Engineer: The target is a bacterial acylphosphatase: MKQYHIIVSGIVQGVGFRYFTLLTAKDYDIHGWVRNLVNGDVEIVAQGTEEALDHFLGKIRIGPKYSRINHVEVNTQVATEYKNFTIK

The starting design is a 90-residue minibinder: SSSQQLQSNAERLRNDIKQALREMEQRDELSEADRRRYRQMFRRFSPIFQRIFQEARQQSRQQGNQGGGDLDDLVEQLFSLFDRFLDLIG

Structure prediction before any mutation:
Amino acid sequence: MKQYHIIVSGIVQGVGFRYFTLLTAKDYDIHGWVRNLVNGDVEIVAQGTEEALDHFLGKIRIGPKYSRINHVEVNTQVATEYKNFTIK
Amino acid sequence: SSSQQLQSNAERLRNDIKQALREMEQRDELSEADRRRYRQMFRRFSPIFQRIFQEARQQSRQQGNQGGGDLDDLVEQLFSLFDRFLDLIG
Repeated sequence: MKQYHIIVSGIVQGVGFRYFTLLTAKDYDIHGWVRNLVNGDVEIVAQGTEEALDHFLGKIRIGPKYSRINHVEVNTQVATEYKNFTIK
Repeated sequence: SSSQQLQSNAERLRNDIKQALREMEQRDELSEADRRRYRQMFRRFSPIFQRIFQEARQQSRQQGNQGGGDLDDLVEQLFSLFDRFLDLIG
């Protein structure tokens, strides 16, 4: 069980990114949350198995059709308990 | 066919969300009662889209399809509409 803190930069707000992330997280049994940041980035905390997180990150790096992803920063965190995946 | 039904369901959902967005955008300010009503609509829309998305992915994997065409476009439109809906309801 691992936990990542993820910052996605680019054209990532107003393009369905948060909902794309929610559905992708449910597909791979990822727990945590996603939110828009004031600076235009999207912030994600994702918890799951290493294999599930690799699949999840693969989808996040693609994003929904109208997004343009310039950078994805990933940092490992100490895992905390999450029961679901939510949009903040 | 099941593919035609899936596309029809996606088109219907898109139209419902677009109608709700039009209503919200015609108002300068939403009351708390309005926000509660639209949040309830979102909670009804979300599981429907989740099923559409899951089924669309399943069909794409079975066919090895690179060009899902109208359904892929509808799914991408639904992602964008939901994000805008969330922004408006707070």

Where do they meet?

Analyst: The binder's second and third helices cover the target's Tyr19, Phe20 and Leu23. Around this hydrophobic patch lie the target's charged Arg18, Asp27 and Lys65, and its Gly14 to Gly16 loop. All structures and binding effects here are model predictions, and experiments might show otherwise.

Engineer: What does F49L do in the binder's second helix?

Analyst: Predicted affinity is lower than at the start. The binder's Phe49 rests against the target's Tyr19 and Leu23. Leucine may fill that space less well, but the variant has no reliable pose to confirm it.

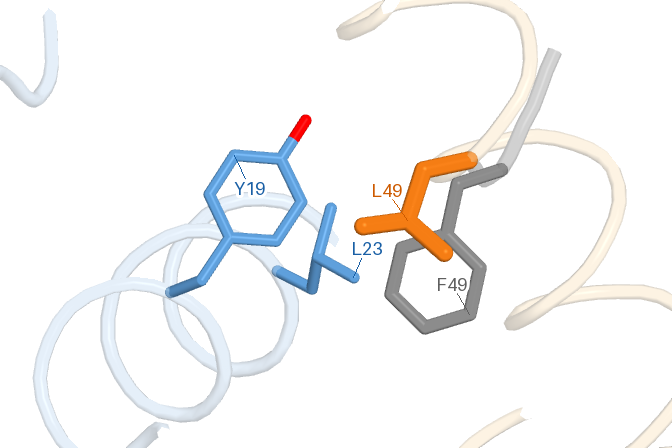
F49L beside target Tyr19 and Leu23, with the old side chain gray, the new one orange and target residues blue. Each close-up shows one of several predicted models, with close polar atoms joined by dashes; the text counts only contacts that most of the models share.

Engineer: And a larger ring, F49W?

Analyst: That is expected to be a much weaker binder. It cannot be placed with confidence, so crowding against the target's Tyr19 and Leu23 is only a guess.

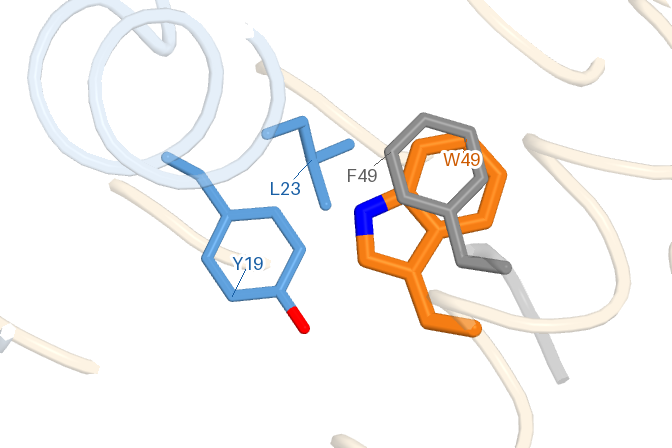
F49W with target Tyr19 and Leu23.

Engineer: What about F53H, one turn along?

Analyst: Predicted binding is essentially unchanged, so the starting design stays. Histidine gives up Phe53's contact with target Leu23, and the pose shifts. The binder's Ser46 loses its hydrogen bonds to target Tyr19, and Phe49 leaves that ring. In possible compensation, binder Asn9 and Arg12 reach Leu23, and Arg12 pairs with target Asp27.

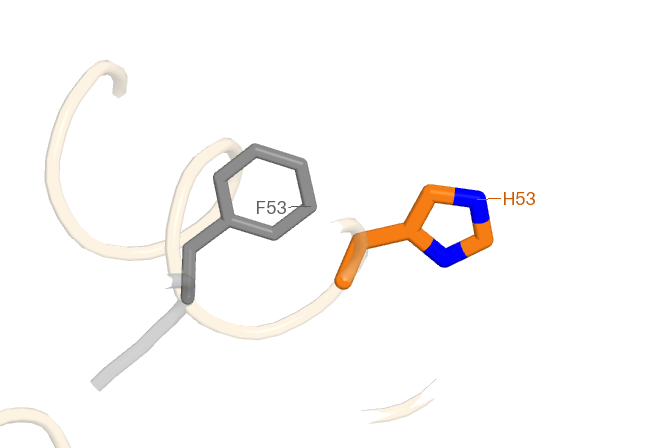
F53H, with the old binder laid onto the new pose.

Engineer: How does S46I fare?

Analyst: It brings a large predicted loss. The binder's Ser46, in the second helix, touches and hydrogen-bonds to target Tyr19. Isoleucine adds bulk and lacks a hydroxyl, either of which might matter, but no dependable pose emerges.

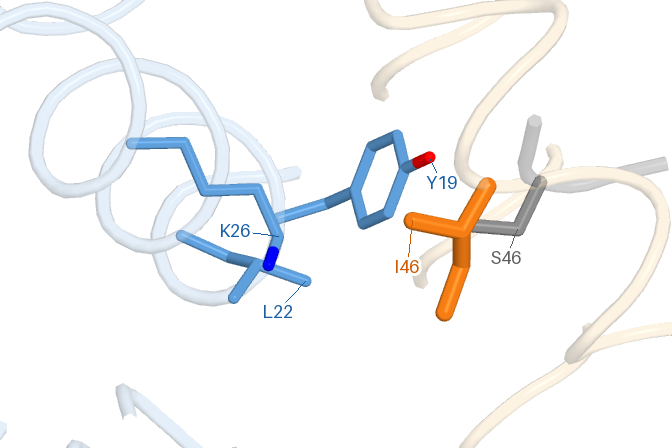
S46I near target Tyr19, Leu22 and Lys26.

Engineer: And S80I, in the third helix?

Analyst: Predicted affinity increases, making this the best design so far. Serine only grazes the target's Gly14 to Gly16 loop, whereas isoleucine nestles against target Val15 and Tyr66. That hydrophobic contact seems to outweigh binder Asp83 losing a hydrogen bond to target Gly14.

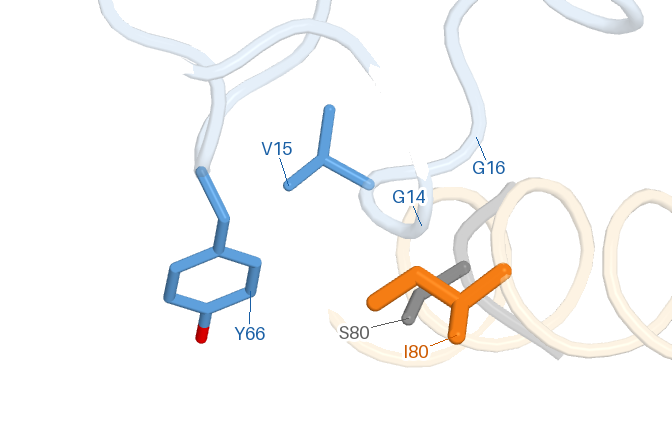
S80I with target Gly14, Val15, Gly16 and Tyr66.

Engineer: With Ile80 in place, what do F49Y and E76D do?

Analyst: Predicted binding is reduced. Binder Tyr49 still meets target Tyr19 and Leu23, while the shorter Asp76, in the third helix, touches target Lys65 but loses the hydrogen bond to its backbone. Either that loss or the added hydroxyl could be responsible.

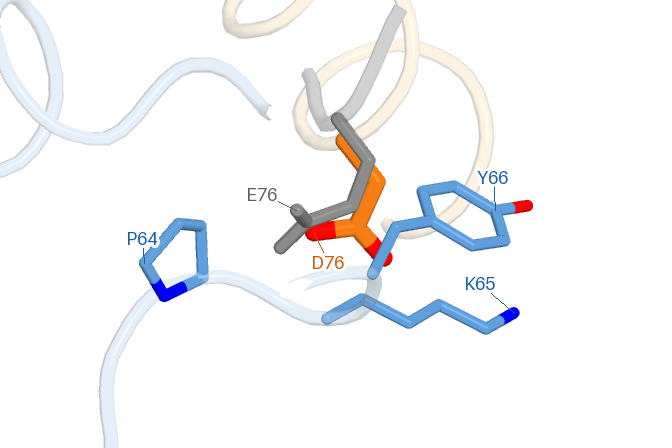
E76D beside target Pro64, Lys65 and Tyr66.

Engineer: What about F49R with F82I?

Analyst: Predicted affinity decreases sharply. Binder Arg49 trades packing against target Tyr19 and Leu23 for a hydrogen bond to Tyr19. Ile82, in the third helix, keeps touching that tyrosine, but binder Phe42 loses its contact and Ser46 its hydrogen bonds. The pocket around Tyr19 probably suffers, though neither mutation can be singled out.

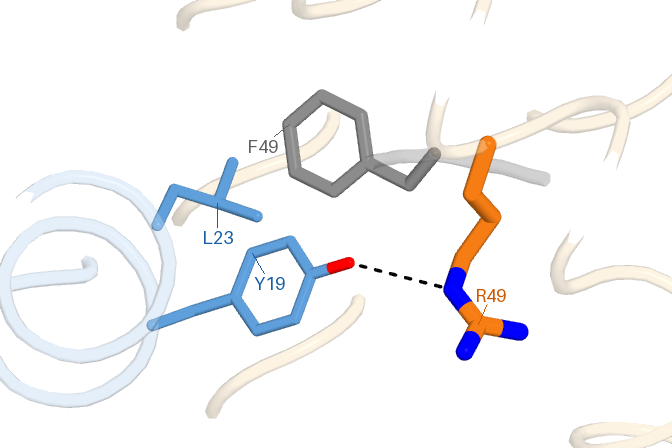
F49R with target Tyr19 and Leu23.

Engineer: And F79W with F82L, both in the third helix?

Analyst: The predicted loss is large. Binder Trp79 keeps target Tyr19 and Phe20 but exchanges Gly16 and Leu23 for Pro64, while Leu82 still touches Tyr19. The bigger ring may fit poorly, or the ring at 82 may be missed.

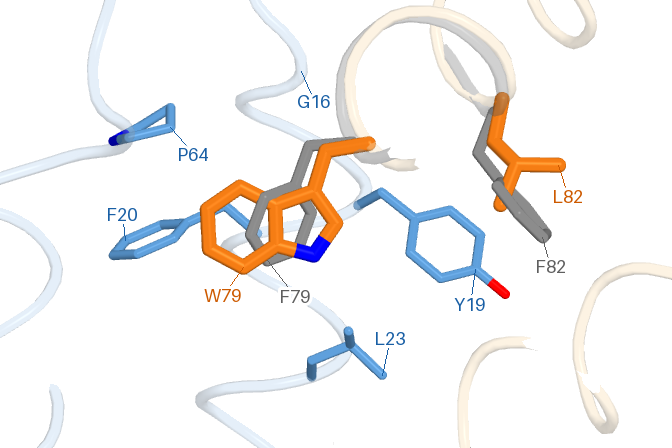
F79W and F82L among target Gly16, Tyr19, Phe20, Leu23 and Pro64.

Engineer: What comes of R57K with L86V?

Analyst: Predicted binding is improved, and both mutations carry forward. Lys57, in the second helix, preserves the salt bridge to target Asp27, and Val86, in the third, preserves the contact with target Ile87. Binder Gln54 gains a hydrogen bond to Asp27, and Asp83 gains bonds to the backbone of target Arg18 and Tyr19. The helices may settle better, through either mutation or both.

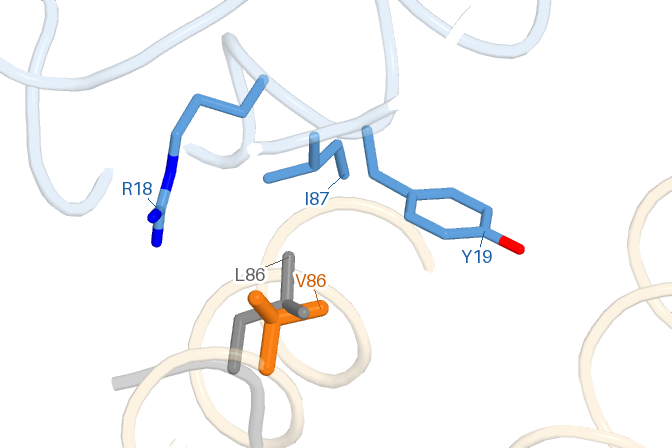
L86V near target Arg18, Tyr19 and Ile87.

Engineer: How about F42S and Q54Y in the second helix?

Analyst: Predicted affinity is far lower than for the best design so far. The mutations remove a ring lying against target Tyr19 and the amide bonded to target Asp27. Both could matter, but there is no trustworthy pose to inspect.

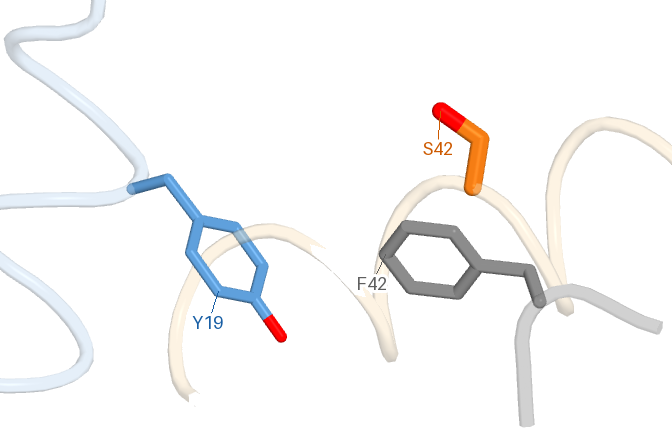
F42S beside target Tyr19, with the variant laid onto the earlier design's pose.

Engineer: And F79W with D87E?

Analyst: This is expected to be a far weaker binder. Beforehand, binder Phe79 covers the hydrophobic patch and Asp87, late in the third helix, pairs with target Arg18. The new placement is uncertain. Both Trp79 variants fare badly, suggesting excess bulk, though each carries another mutation.

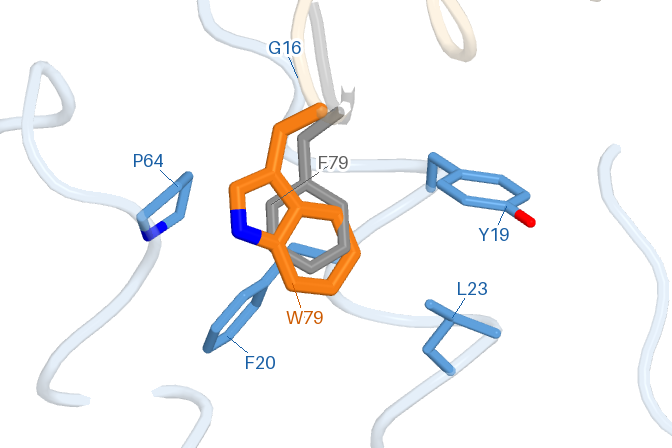
F79W among target Gly16, Tyr19, Phe20, Leu23 and Pro64.

Engineer: What happens with F49L and E76Q?

Analyst: Predicted binding is greatly reduced. The binder loses its ring against target Tyr19 and Leu23, and its negative charge beside target Lys65, with no reliable pose resulting. F49L is already unfavorable alone, so glutamine's share is unclear.

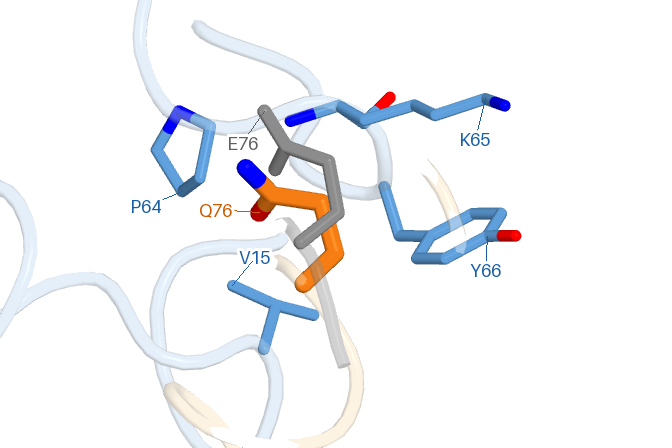
E76Q near target Val15, Pro64, Lys65 and Tyr66.

Engineer: And F53W with F79L?

Analyst: That gives a large predicted gain and becomes the best design so far. Binder Trp53 keeps target Leu23, reaches Phe20 and hydrogen-bonds to Asp27, which phenylalanine's ring cannot do. The smaller Leu79 holds target Tyr19 and Phe20 while releasing Gly16 and Leu23. It may make room for tryptophan, but neither mutation appears alone.

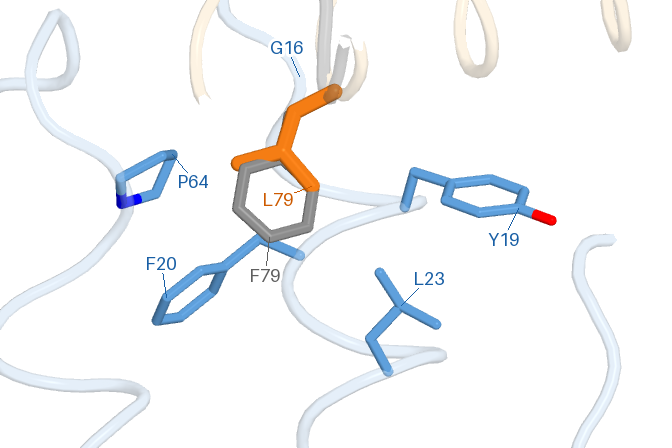
F79L among target Gly16, Tyr19, Phe20, Leu23 and Pro64.

Engineer: From there, what do F42E and E76Y do?

Analyst: Predicted affinity decreases. Binder Glu42 replaces packing against target Tyr19 with a hydrogen bond. Tyr76 spreads over target Pro64, Lys65 and Tyr66, but gives up glutamate's charge and its bond to the Lys65 backbone. The wider contact apparently cannot offset these losses.

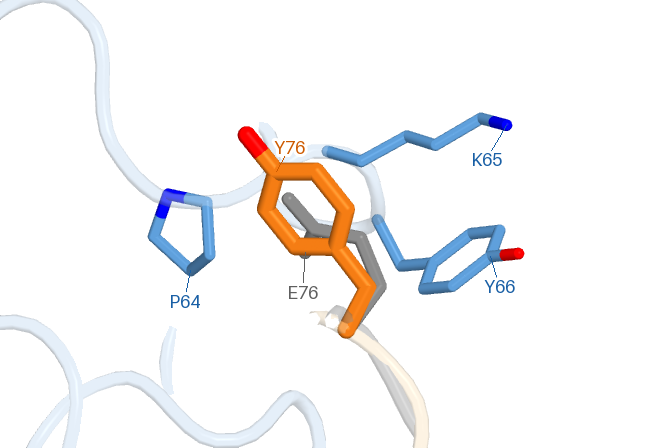
E76Y beside target Pro64, Lys65 and Tyr66.

Engineer: And E76Y paired with F49L?

Analyst: Again, predicted affinity is lower. Binder Tyr76 makes the same exchange, and Leu49 still touches target Tyr19 and Leu23. Leucine may fit less snugly than phenylalanine, but the two effects cannot be separated.

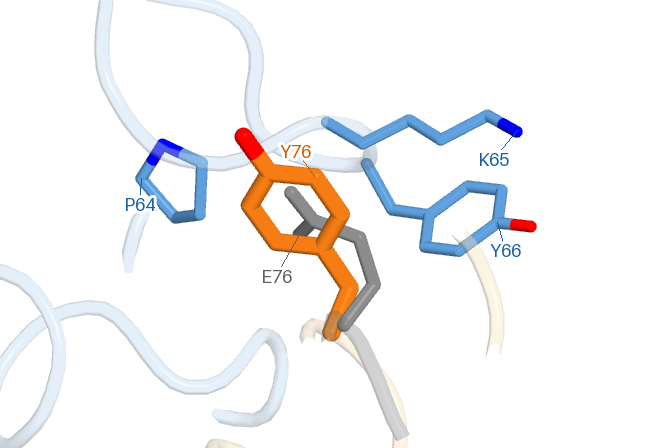
E76Y in this pairing, with target Pro64, Lys65 and Tyr66.

Engineer: What does F82Y do alone?

Analyst: It produces a large predicted loss. The ring still meets target Tyr19, but binder Phe42 loses that contact and Asp83 loses its bond to target Arg18's backbone. Perhaps the hydroxyl disturbs a tight pocket, though the contacts hardly explain so big an effect.

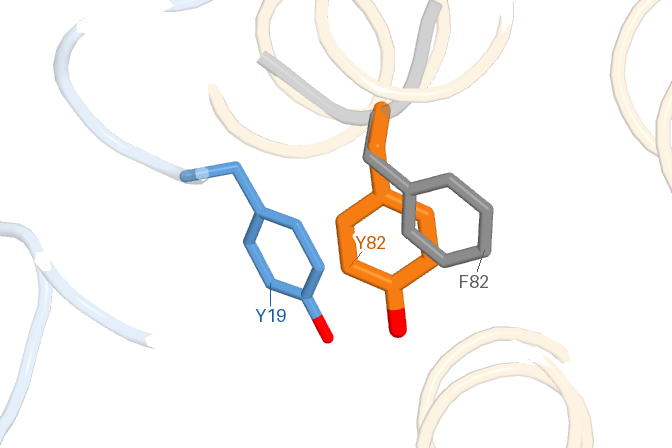
F82Y beside target Tyr19.

Engineer: Which design is best overall?

Analyst: The one carrying F53W, R57K, F79L, S80I and L86V, with a confidently modelled interface and far higher predicted affinity than the start: SSSQQLQSNAERLRNDIKQALREMEQRDELSEADRRRYRQMFRRFSPIFQRIWQEAKQQSRQQGNQGGGDLDDLVEQLLILFDRFVDLIG

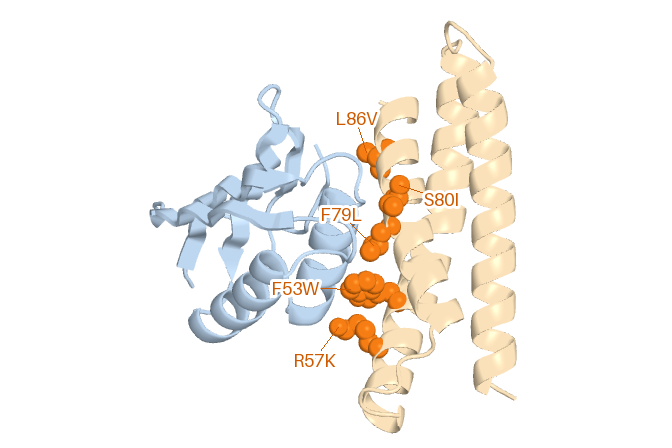
The final complex, with the target pale blue, the binder pale orange and side chains that differ from the start as orange spheres.

Engineer: So what does this target want from a binder?

Analyst: The predictions favor enclosing target Tyr19 with phenylalanines at binder positions 42, 49 and 82, with serine kept at 46. They favor binder Trp53 and Leu79 together over the hydrophobic patch, Ile80 against target Val15, and Val86 against target Ile87.

Around the rim, they favor polar partners: binder Gln54 and Lys57 for target Asp27, binder Asp73 and Glu76 for target Lys65, and binder Asp83 and Asp87 for target Arg18, with Asp83 also bonding to the nearby backbone.

They argue against leucine or tryptophan at 49, isoleucine at 46 and tyrosine at 82. Tryptophan at 79, polar residues at 42 or 49, and replacements for Glu76 also look unfavorable, though that evidence comes only from paired mutations.